# A helical minibinder on a YceI-like protein

The starting design was a 64-residue minibinder, two helices joined by a loop, set against a lipid/polyisoprenoid-binding YceI-like domain-containing protein from the Chryseobacterium group.

Target sequence: MKYLLILFLGISTGLFGQVQNSFPYKNADLSKIIHNQDTFYIGQIDGDKAYKIKFESVVKNPLAPEKYIIIGVTDVEGIITNFKGEIIFKEKFAVKNNPDTVLLFGDFNFSEVSSRHNTDFFKGKIRVQTGSDISKSDGLSNVTFKGELKRAEDKTHQIWFGNFYHNDIDKVIFR

Starting design: MTKKEILKVLKSDIENGEDIANNLKFILKHYEFKDEKVEEKFKKKLKKTEKKVKKLKKEYKKLK

Predicted complex (target, then binder):
Amino acid sequence: MKYLLILFLGISTGLFGQVQNSFPYKNADLSKIIHNQDTFYIGQIDGDKAYKIKFESVVKNPLAPEKYIIIGVTDVEGIITNFKGEIIFKEKFAVKNNPDTVLLFGDFNFSEVSSRHNTDFFKGKIRVQTGSDISKSDGLSNVTFKGELKRAEDKTHQIWFGNFYHNDIDKVIFR
Amino acid sequence: MTKKEILKVLKSDIENGEDIANNLKFILKHYEFKDEKVEEKFKKKLKKTEKKVKKLKKEYKKLK
């Protein structure tokens, strides 16, 4: 991205008007927010098949503090599959008219682990809306993921999942 | 925040709200609920989300 590099060379950090090249919340630990209290995120594949995902382990990378190492499971209509991967945060914004709330943006890149040697990949964007004191925000964060699932057969599907129904999930029967 | 950044955040909020609304519609259409009160909460959340998205779209248009 050569025009982005030219822009960054023209903008000095530390004083005014800088486009940051790193995630400004690198000292904050988002693990609890992403872990979602060990409950499922719920969503869909291509708008017609239920898709659930749970993060069993979320660990901040101490050598790359914007990165999070992920281990979890997917549940597609009762079929459970393990996955692993990472989330990389890139941007932070203030929420207009709510100074105690921030928006965090990043990428996710996960791989399903299958005993049948087929590997599904899913990647896309993560969006986190949380309180500005991340160390105290452990129950009310809105986290959504939007992206693509690519099967080993080169078929690409659209996926979305989130925790927008936080605290009510145990009362919903999924088919 | 600059005007550009405000518009970027508004667009993100609109898109996220649209995605939430679409998923609430999916859940309400294709799933059975254990508790009718939970189903009512989801219907109410859908209405609130749609109203918020409509308001955000008006705000975006005014600033654009």

The binder's first helix lay across the target's strands, with V9 against target F93, S12 and D13 at target R127, and D19 paired with target K146. Farther along, binder I20, L24 and I27 met a target loop at F164, while F42 of the second helix touched target Y165 and V172.

All structures and outcomes here were predicted by computation, with each design judged at its interface, and none was measured. Each mutant was compared with its parent, the best design up to that point.

## The aromatic patch and its neighbours

N23F replaced a first-helix asparagine that hydrogen-bonded to target Q44 and touched W160. The mutation was predicted to render the binder more potent at binding the target. The new ring lay against target I42, G43, Q44, W160, F164 and Y165, and covering this largely nonpolar patch probably outweighed the lost hydrogen bond. This mutant became the parent.

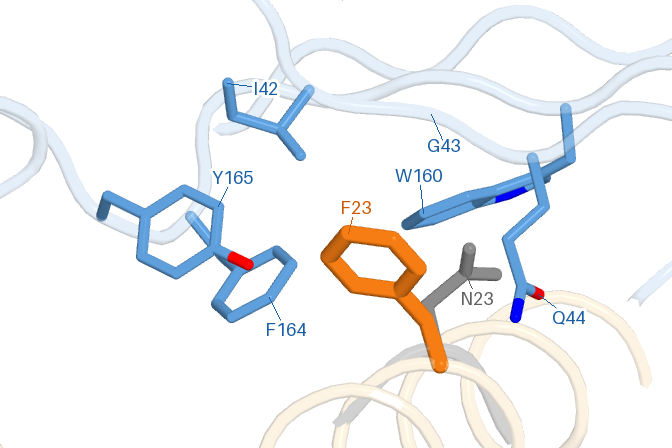
N23F, with the old side chain in gray, the new one in orange, and target I42, G43, Q44, W160, F164 and Y165 in blue. Each close-up shows one of several predicted models, with close polar atoms joined by dashes; the discussion ignores those that don't recur across predictions.

F42L changed the second-helix ring that rested on target Y165 and V172. Under this mutation, the modelled interface became weaker, so F42 stayed. Leucine touched only target I169, and the binder's loop lost hydrogen bonds to the target backbone, suggesting that the larger ring helped seat that loop.

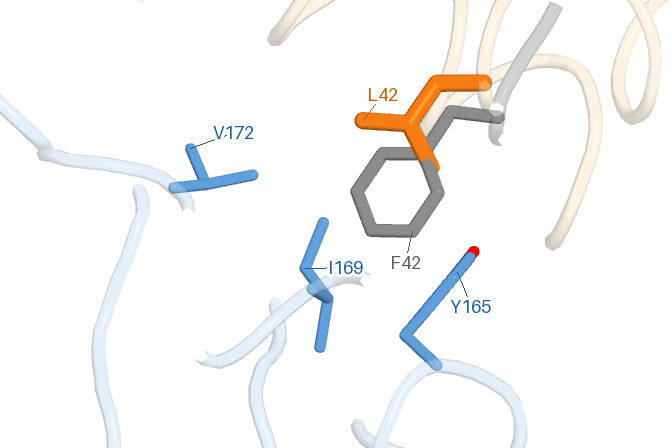
F42L beside target Y165, I169 and V172.

F26L and K34Y came together. In the first helix, F26 touched target Q44, D48 and A50; in the loop, K34 touched target D170, K171 and I173. The prediction for the pair was a probable impairment, and neither was kept. L26 lost target A50, while Y34 held its backbone hydrogen bond to target K171 but lost D170 and I173. Either loss could have mattered.

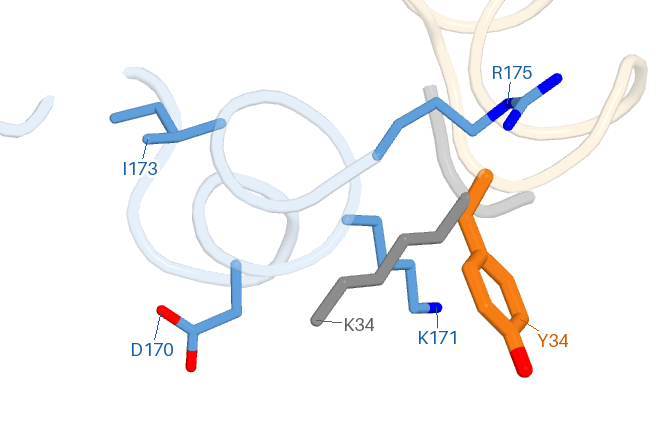
K34Y beside target D170, K171, I173 and R175.

The next mutant paired F26L with I27R, changing both that ring and a neighbouring isoleucine that touched target F174. Together they were predicted to render the binder far less potent, and they were dropped. The mutant could not be placed reliably on the target, so its contacts were unknown. A charged arginine in nonpolar surroundings was one plausible cause.

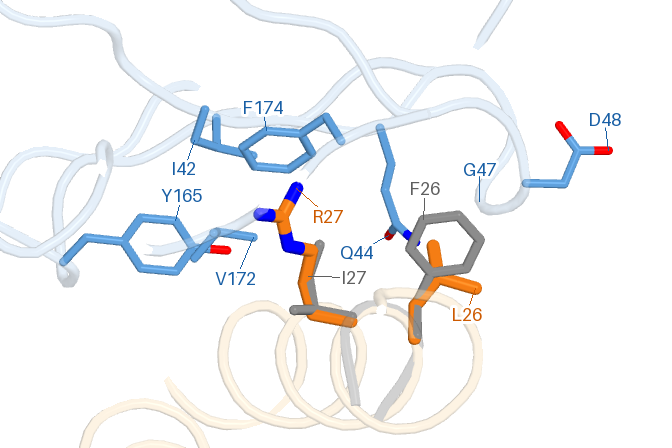
F26L and I27R laid onto the parent's pose, near target I42, Q44, D48, Y165, V172 and F174.

## The binder's loop and the target's tail

F33M altered a loop residue resting on target V172, and K41D reversed a second-helix charge paired with target D168. Under these mutations, the computed interface became weaker, and the parent stood. Neither new side chain held a consistent contact, and binder F42 lost target Y165. Both the missing ring and an acid placed near another acid may have contributed.

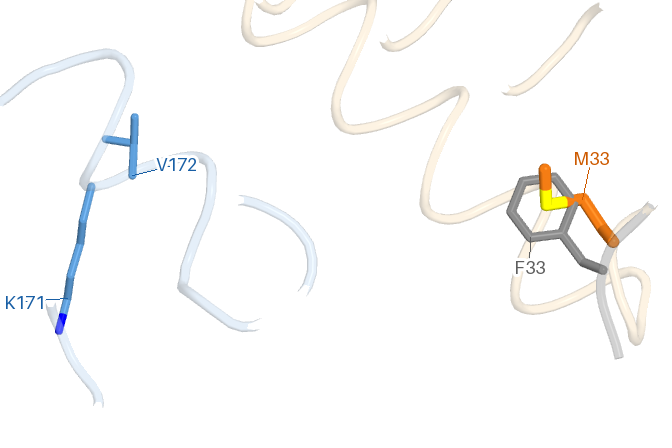
F33M beside target K171 and V172.

E32W replaced a loop glutamate that made a salt bridge with target R175 and a backbone hydrogen bond with I173. Its predicted effect on binding was a probable wash, so E32 remained. Tryptophan gave up both interactions and leaned on target F174, while binder K34 lost its hydrogen bond to target D170. The new packing apparently just offset the polar losses.

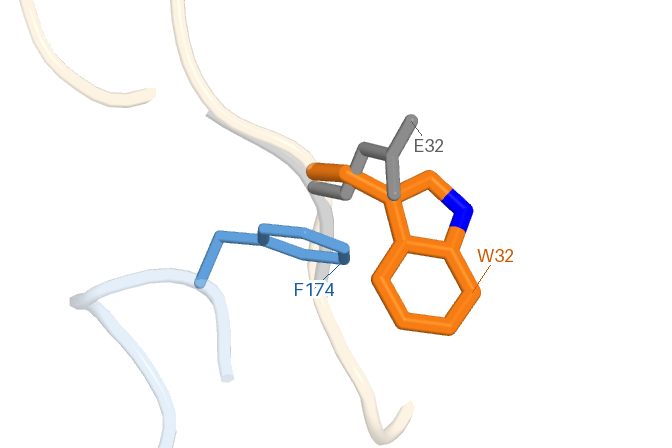
E32W beside target F174, with the old binder laid onto the new pose.

## Around target F164 and Y165

L24T changed a first-helix leucine touching target F164, and L63D changed a second-helix leucine with no lasting target contact. The pair was predicted to render the binder more potent, and both were carried forward. T24 packed against target Y165 and hydrogen-bonded to it, as suits a side chain bearing both a methyl and a hydroxyl. D63 stayed off the interface, although nearby binder E59 gained a salt bridge with target K96, so neither mutation could take sole credit.

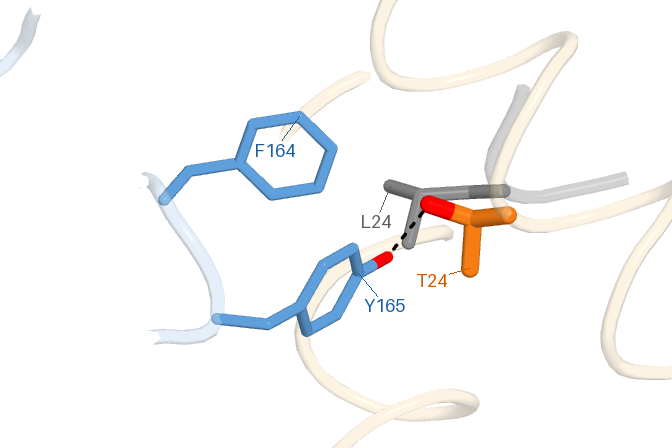
L24T beside target F164 and Y165.

K45M replaced a second-helix lysine that had no regular partner on the target in this parent. Under K45M, the modelled interface became weaker, and the lysine was retained. Methionine reached target F164, and binder E32 gained packing against target I173, so the contacts did not explain the decline.

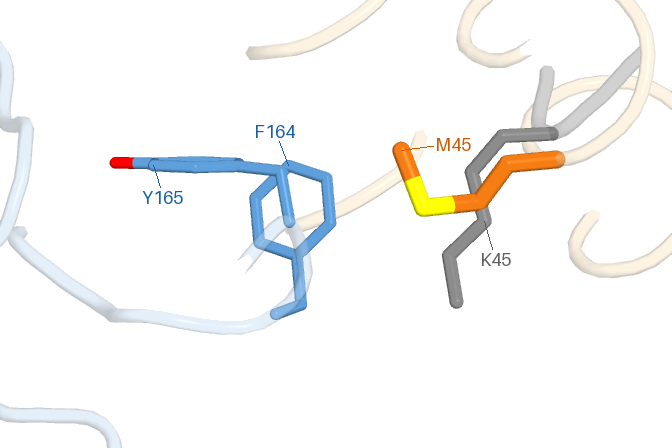
K45M beside target F164 and Y165.

## Along the first helix and into the loop

S12Q and T24N exchanged two small hydroxyl side chains for amides. S12 had touched target F105 and hydrogen-bonded to R127, while T24 had bonded to target Y165. The computed verdict was a probable impairment, and a large one, so the parent stood. No dependable bound arrangement emerged. The amides may have fitted poorly where smaller groups had sat.

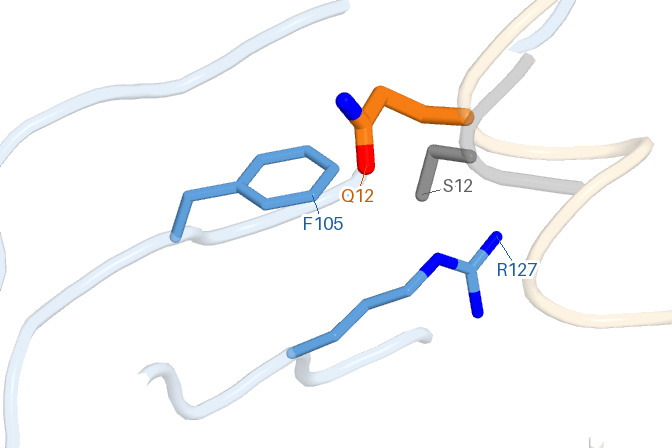
S12Q beside target F105 and R127.

F26R and F33W changed the helix ring lying on target Q44 and D48 and the loop ring lying on target V172. They were predicted to render the binder far less potent and were discarded. R26 formed a salt bridge with target D48, and W33 added target I173, but position 26 lost target Q44 and binder I27 lost target V172. The new interactions perhaps failed to repay the disturbed packing.

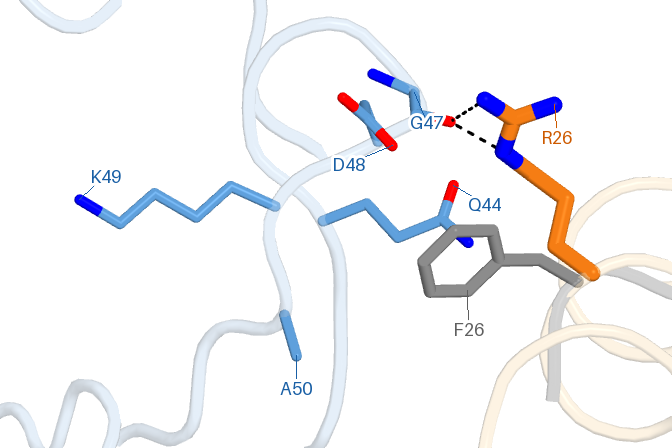
F26R beside target Q44, G47, D48, K49 and A50.

K8F replaced a first-helix lysine that paired with target E91 and touched F93, while K34E reversed the loop charge beside target K171 and I173. Under these mutations, the predicted interface became stronger, and this mutant became the parent. F8 lay against target F93 and F105, E34 kept the backbone bond to target K171, and binder F23 gained target A50. Aromatic packing probably suited position 8, and an acid may have suited the nearby target lysine, though no salt bridge appeared there and the two effects were not separated.

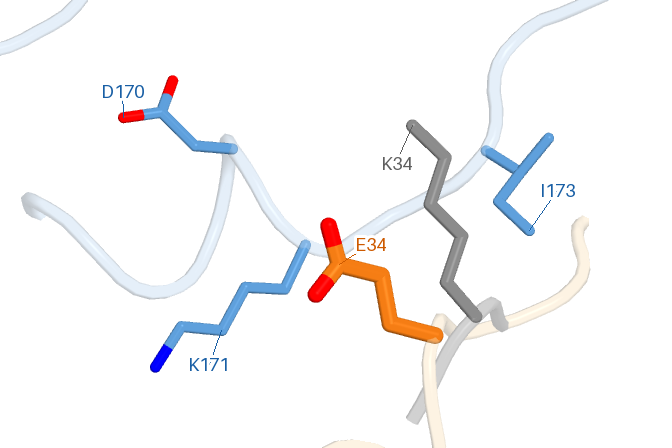
K34E beside target D170, K171 and I173.

F23Y added a hydroxyl to the ring nestled among target I42, Q44, A50, W160 and Y165, while I27V shortened a side chain touching target Y165 and V172. For predicted binding, this meant a probable large impairment, and neither was kept. Y23 lost target A50, as did binder Y31, and V27 lost target Y165. The patch may have tolerated a hydroxyl poorly, or valine may have left a gap.

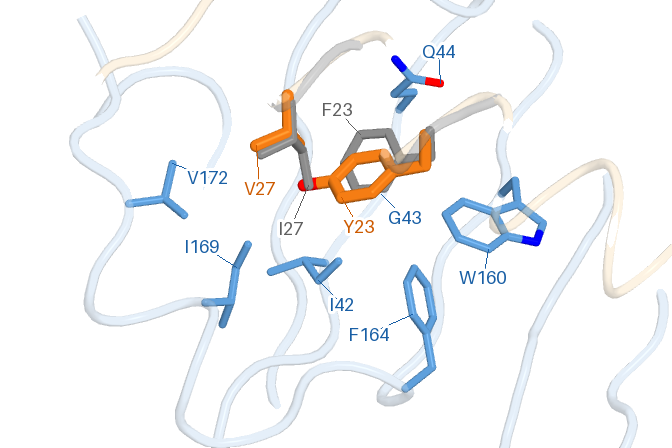
F23Y and I27V among target I42, G43, Q44, W160, F164, I169 and V172.

F8L removed the ring against target F93 and F105, and T24D put an acid in place of the threonine bonded to target Y165. The pair was predicted to render the binder far less potent, leaving the parent unchanged. L8 reached only target F93. D24 still hydrogen-bonded to target Y165 but lost the accompanying backbone bond, and binder I27 slipped off that tyrosine. Reduced packing or a partly buried charge could have been responsible.

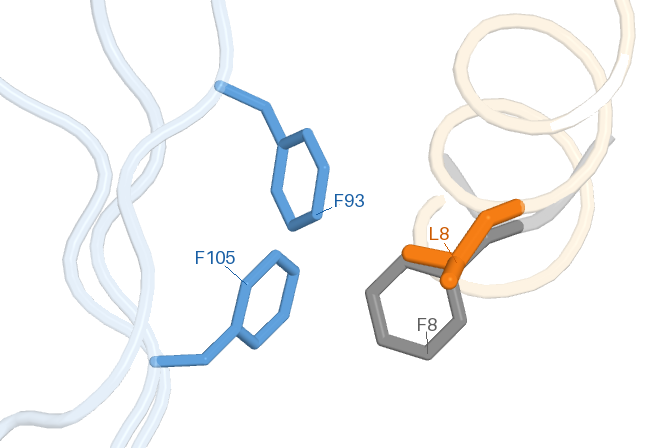
F8L beside target F93 and F105.

D13S changed the aspartate paired with target R127, and T24L restored the original leucine in place of the threonine at target Y165. Under these mutations, the modelled interface became far weaker, and both were dropped. S13 offered target R127 a hydrogen bond instead of a salt bridge. L24 returned to target F164, while binder I27 and F42 lost target Y165. Both the lost charge pairing and the looser hold on that tyrosine were plausible costs.

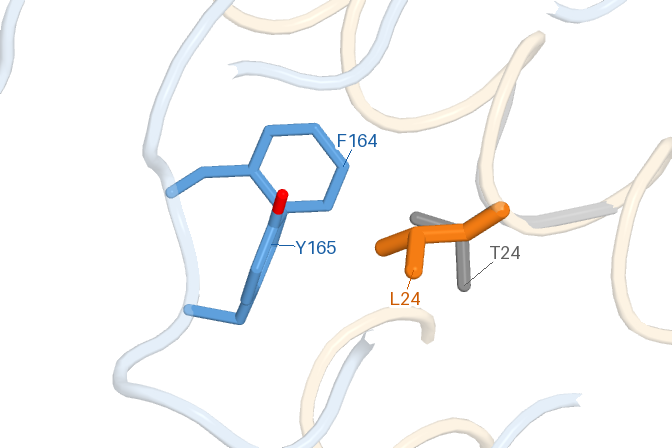
T24L beside target F164 and Y165.

S12D replaced the serine at target F105 and R127, and E34L replaced the loop glutamate at target K171. The prediction was a probable impairment, so the parent stayed. D12 gained a salt bridge with target R127 and L34 added target I173, yet binder F23 lost target A50, and target Y165 lost its packing with binder I27 and its backbone bond with binder T24. The local gains may have come at the expense of the central fit.

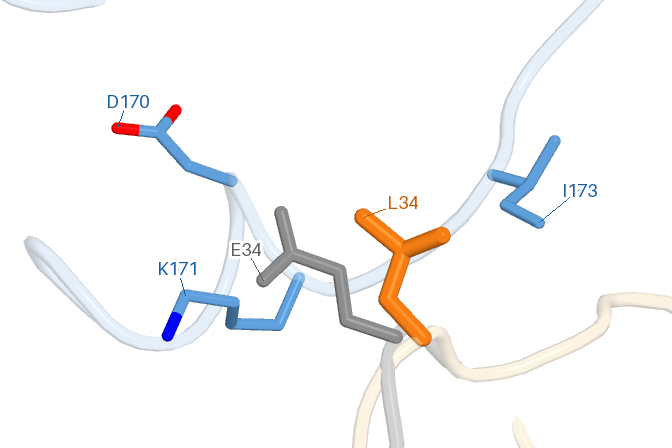
E34L beside target D170, K171 and I173.

T24W enlarged the residue bonded to target Y165, and E32K reversed a loop charge lying against target I173. They were predicted to render the binder far less potent and were not adopted. W24 touched target F164 and Y165 without hydrogen bonding, K32 kept only its backbone bond, and binder I27 and F42 lost target Y165. The bulky ring may have displaced its neighbours, though the charge reversal could also have contributed.

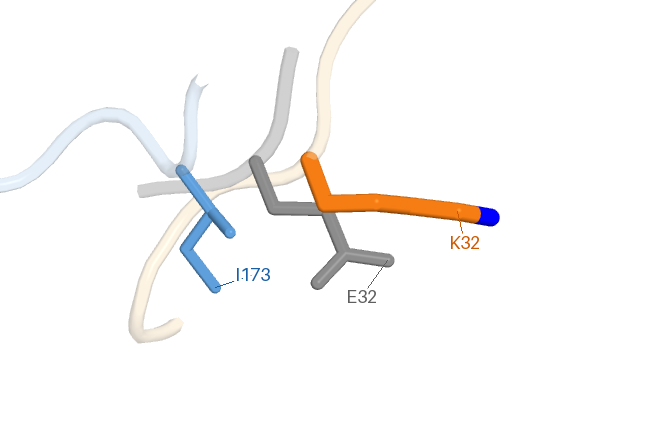
E32K beside target I173.

## The interface as a whole

The best design carried K8F, N23F, L24T, K34E and L63D. Its predicted binding was far better than that of the starting design, and its interface was modelled with confidence.

Final design: MTKKEILFVLKSDIENGEDIANFTKFILKHYEFEDEKVEEKFKKKLKKTEKKVKKLKKEYKKDK

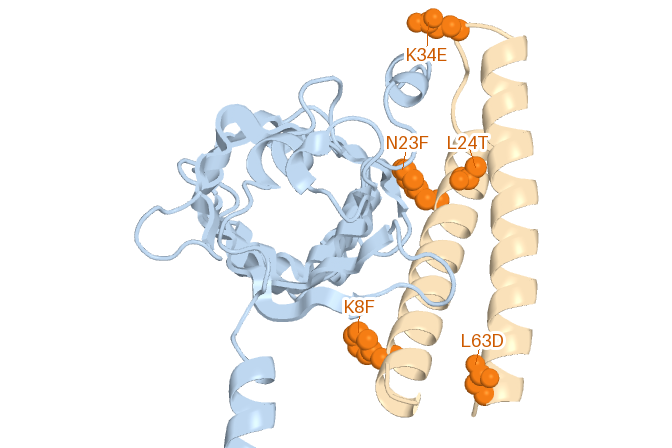
The final complex, with the target in pale blue, the binder in pale orange and the side chains that differ from the start as orange spheres.

The predictions favored phenylalanine at binder position 23, against target I42, W160 and Y165, and at binder position 42, against target Y165 and V172. Single mutations supported both choices. Paired mutations suggested, less directly, phenylalanine at binder position 8 for target F93 and F105, threonine at 24 and isoleucine at 27 for target Y165, and phenylalanines at 26 and 33.

Around this core, the favored design kept binder S12 and D13 at target R127, binder K41 opposite target D168, and loop glutamates at 32 and 34 whose backbones bonded to target I173 and K171. The predictions disfavored mutants that shrank the binder's interface rings, added a hydroxyl at 23, put arginine at 26 or 27, replaced T24 with an amide, an acid or a larger nonpolar group, or put methionine at 45. An added salt bridge or nonpolar contact was not enough when the existing packing loosened.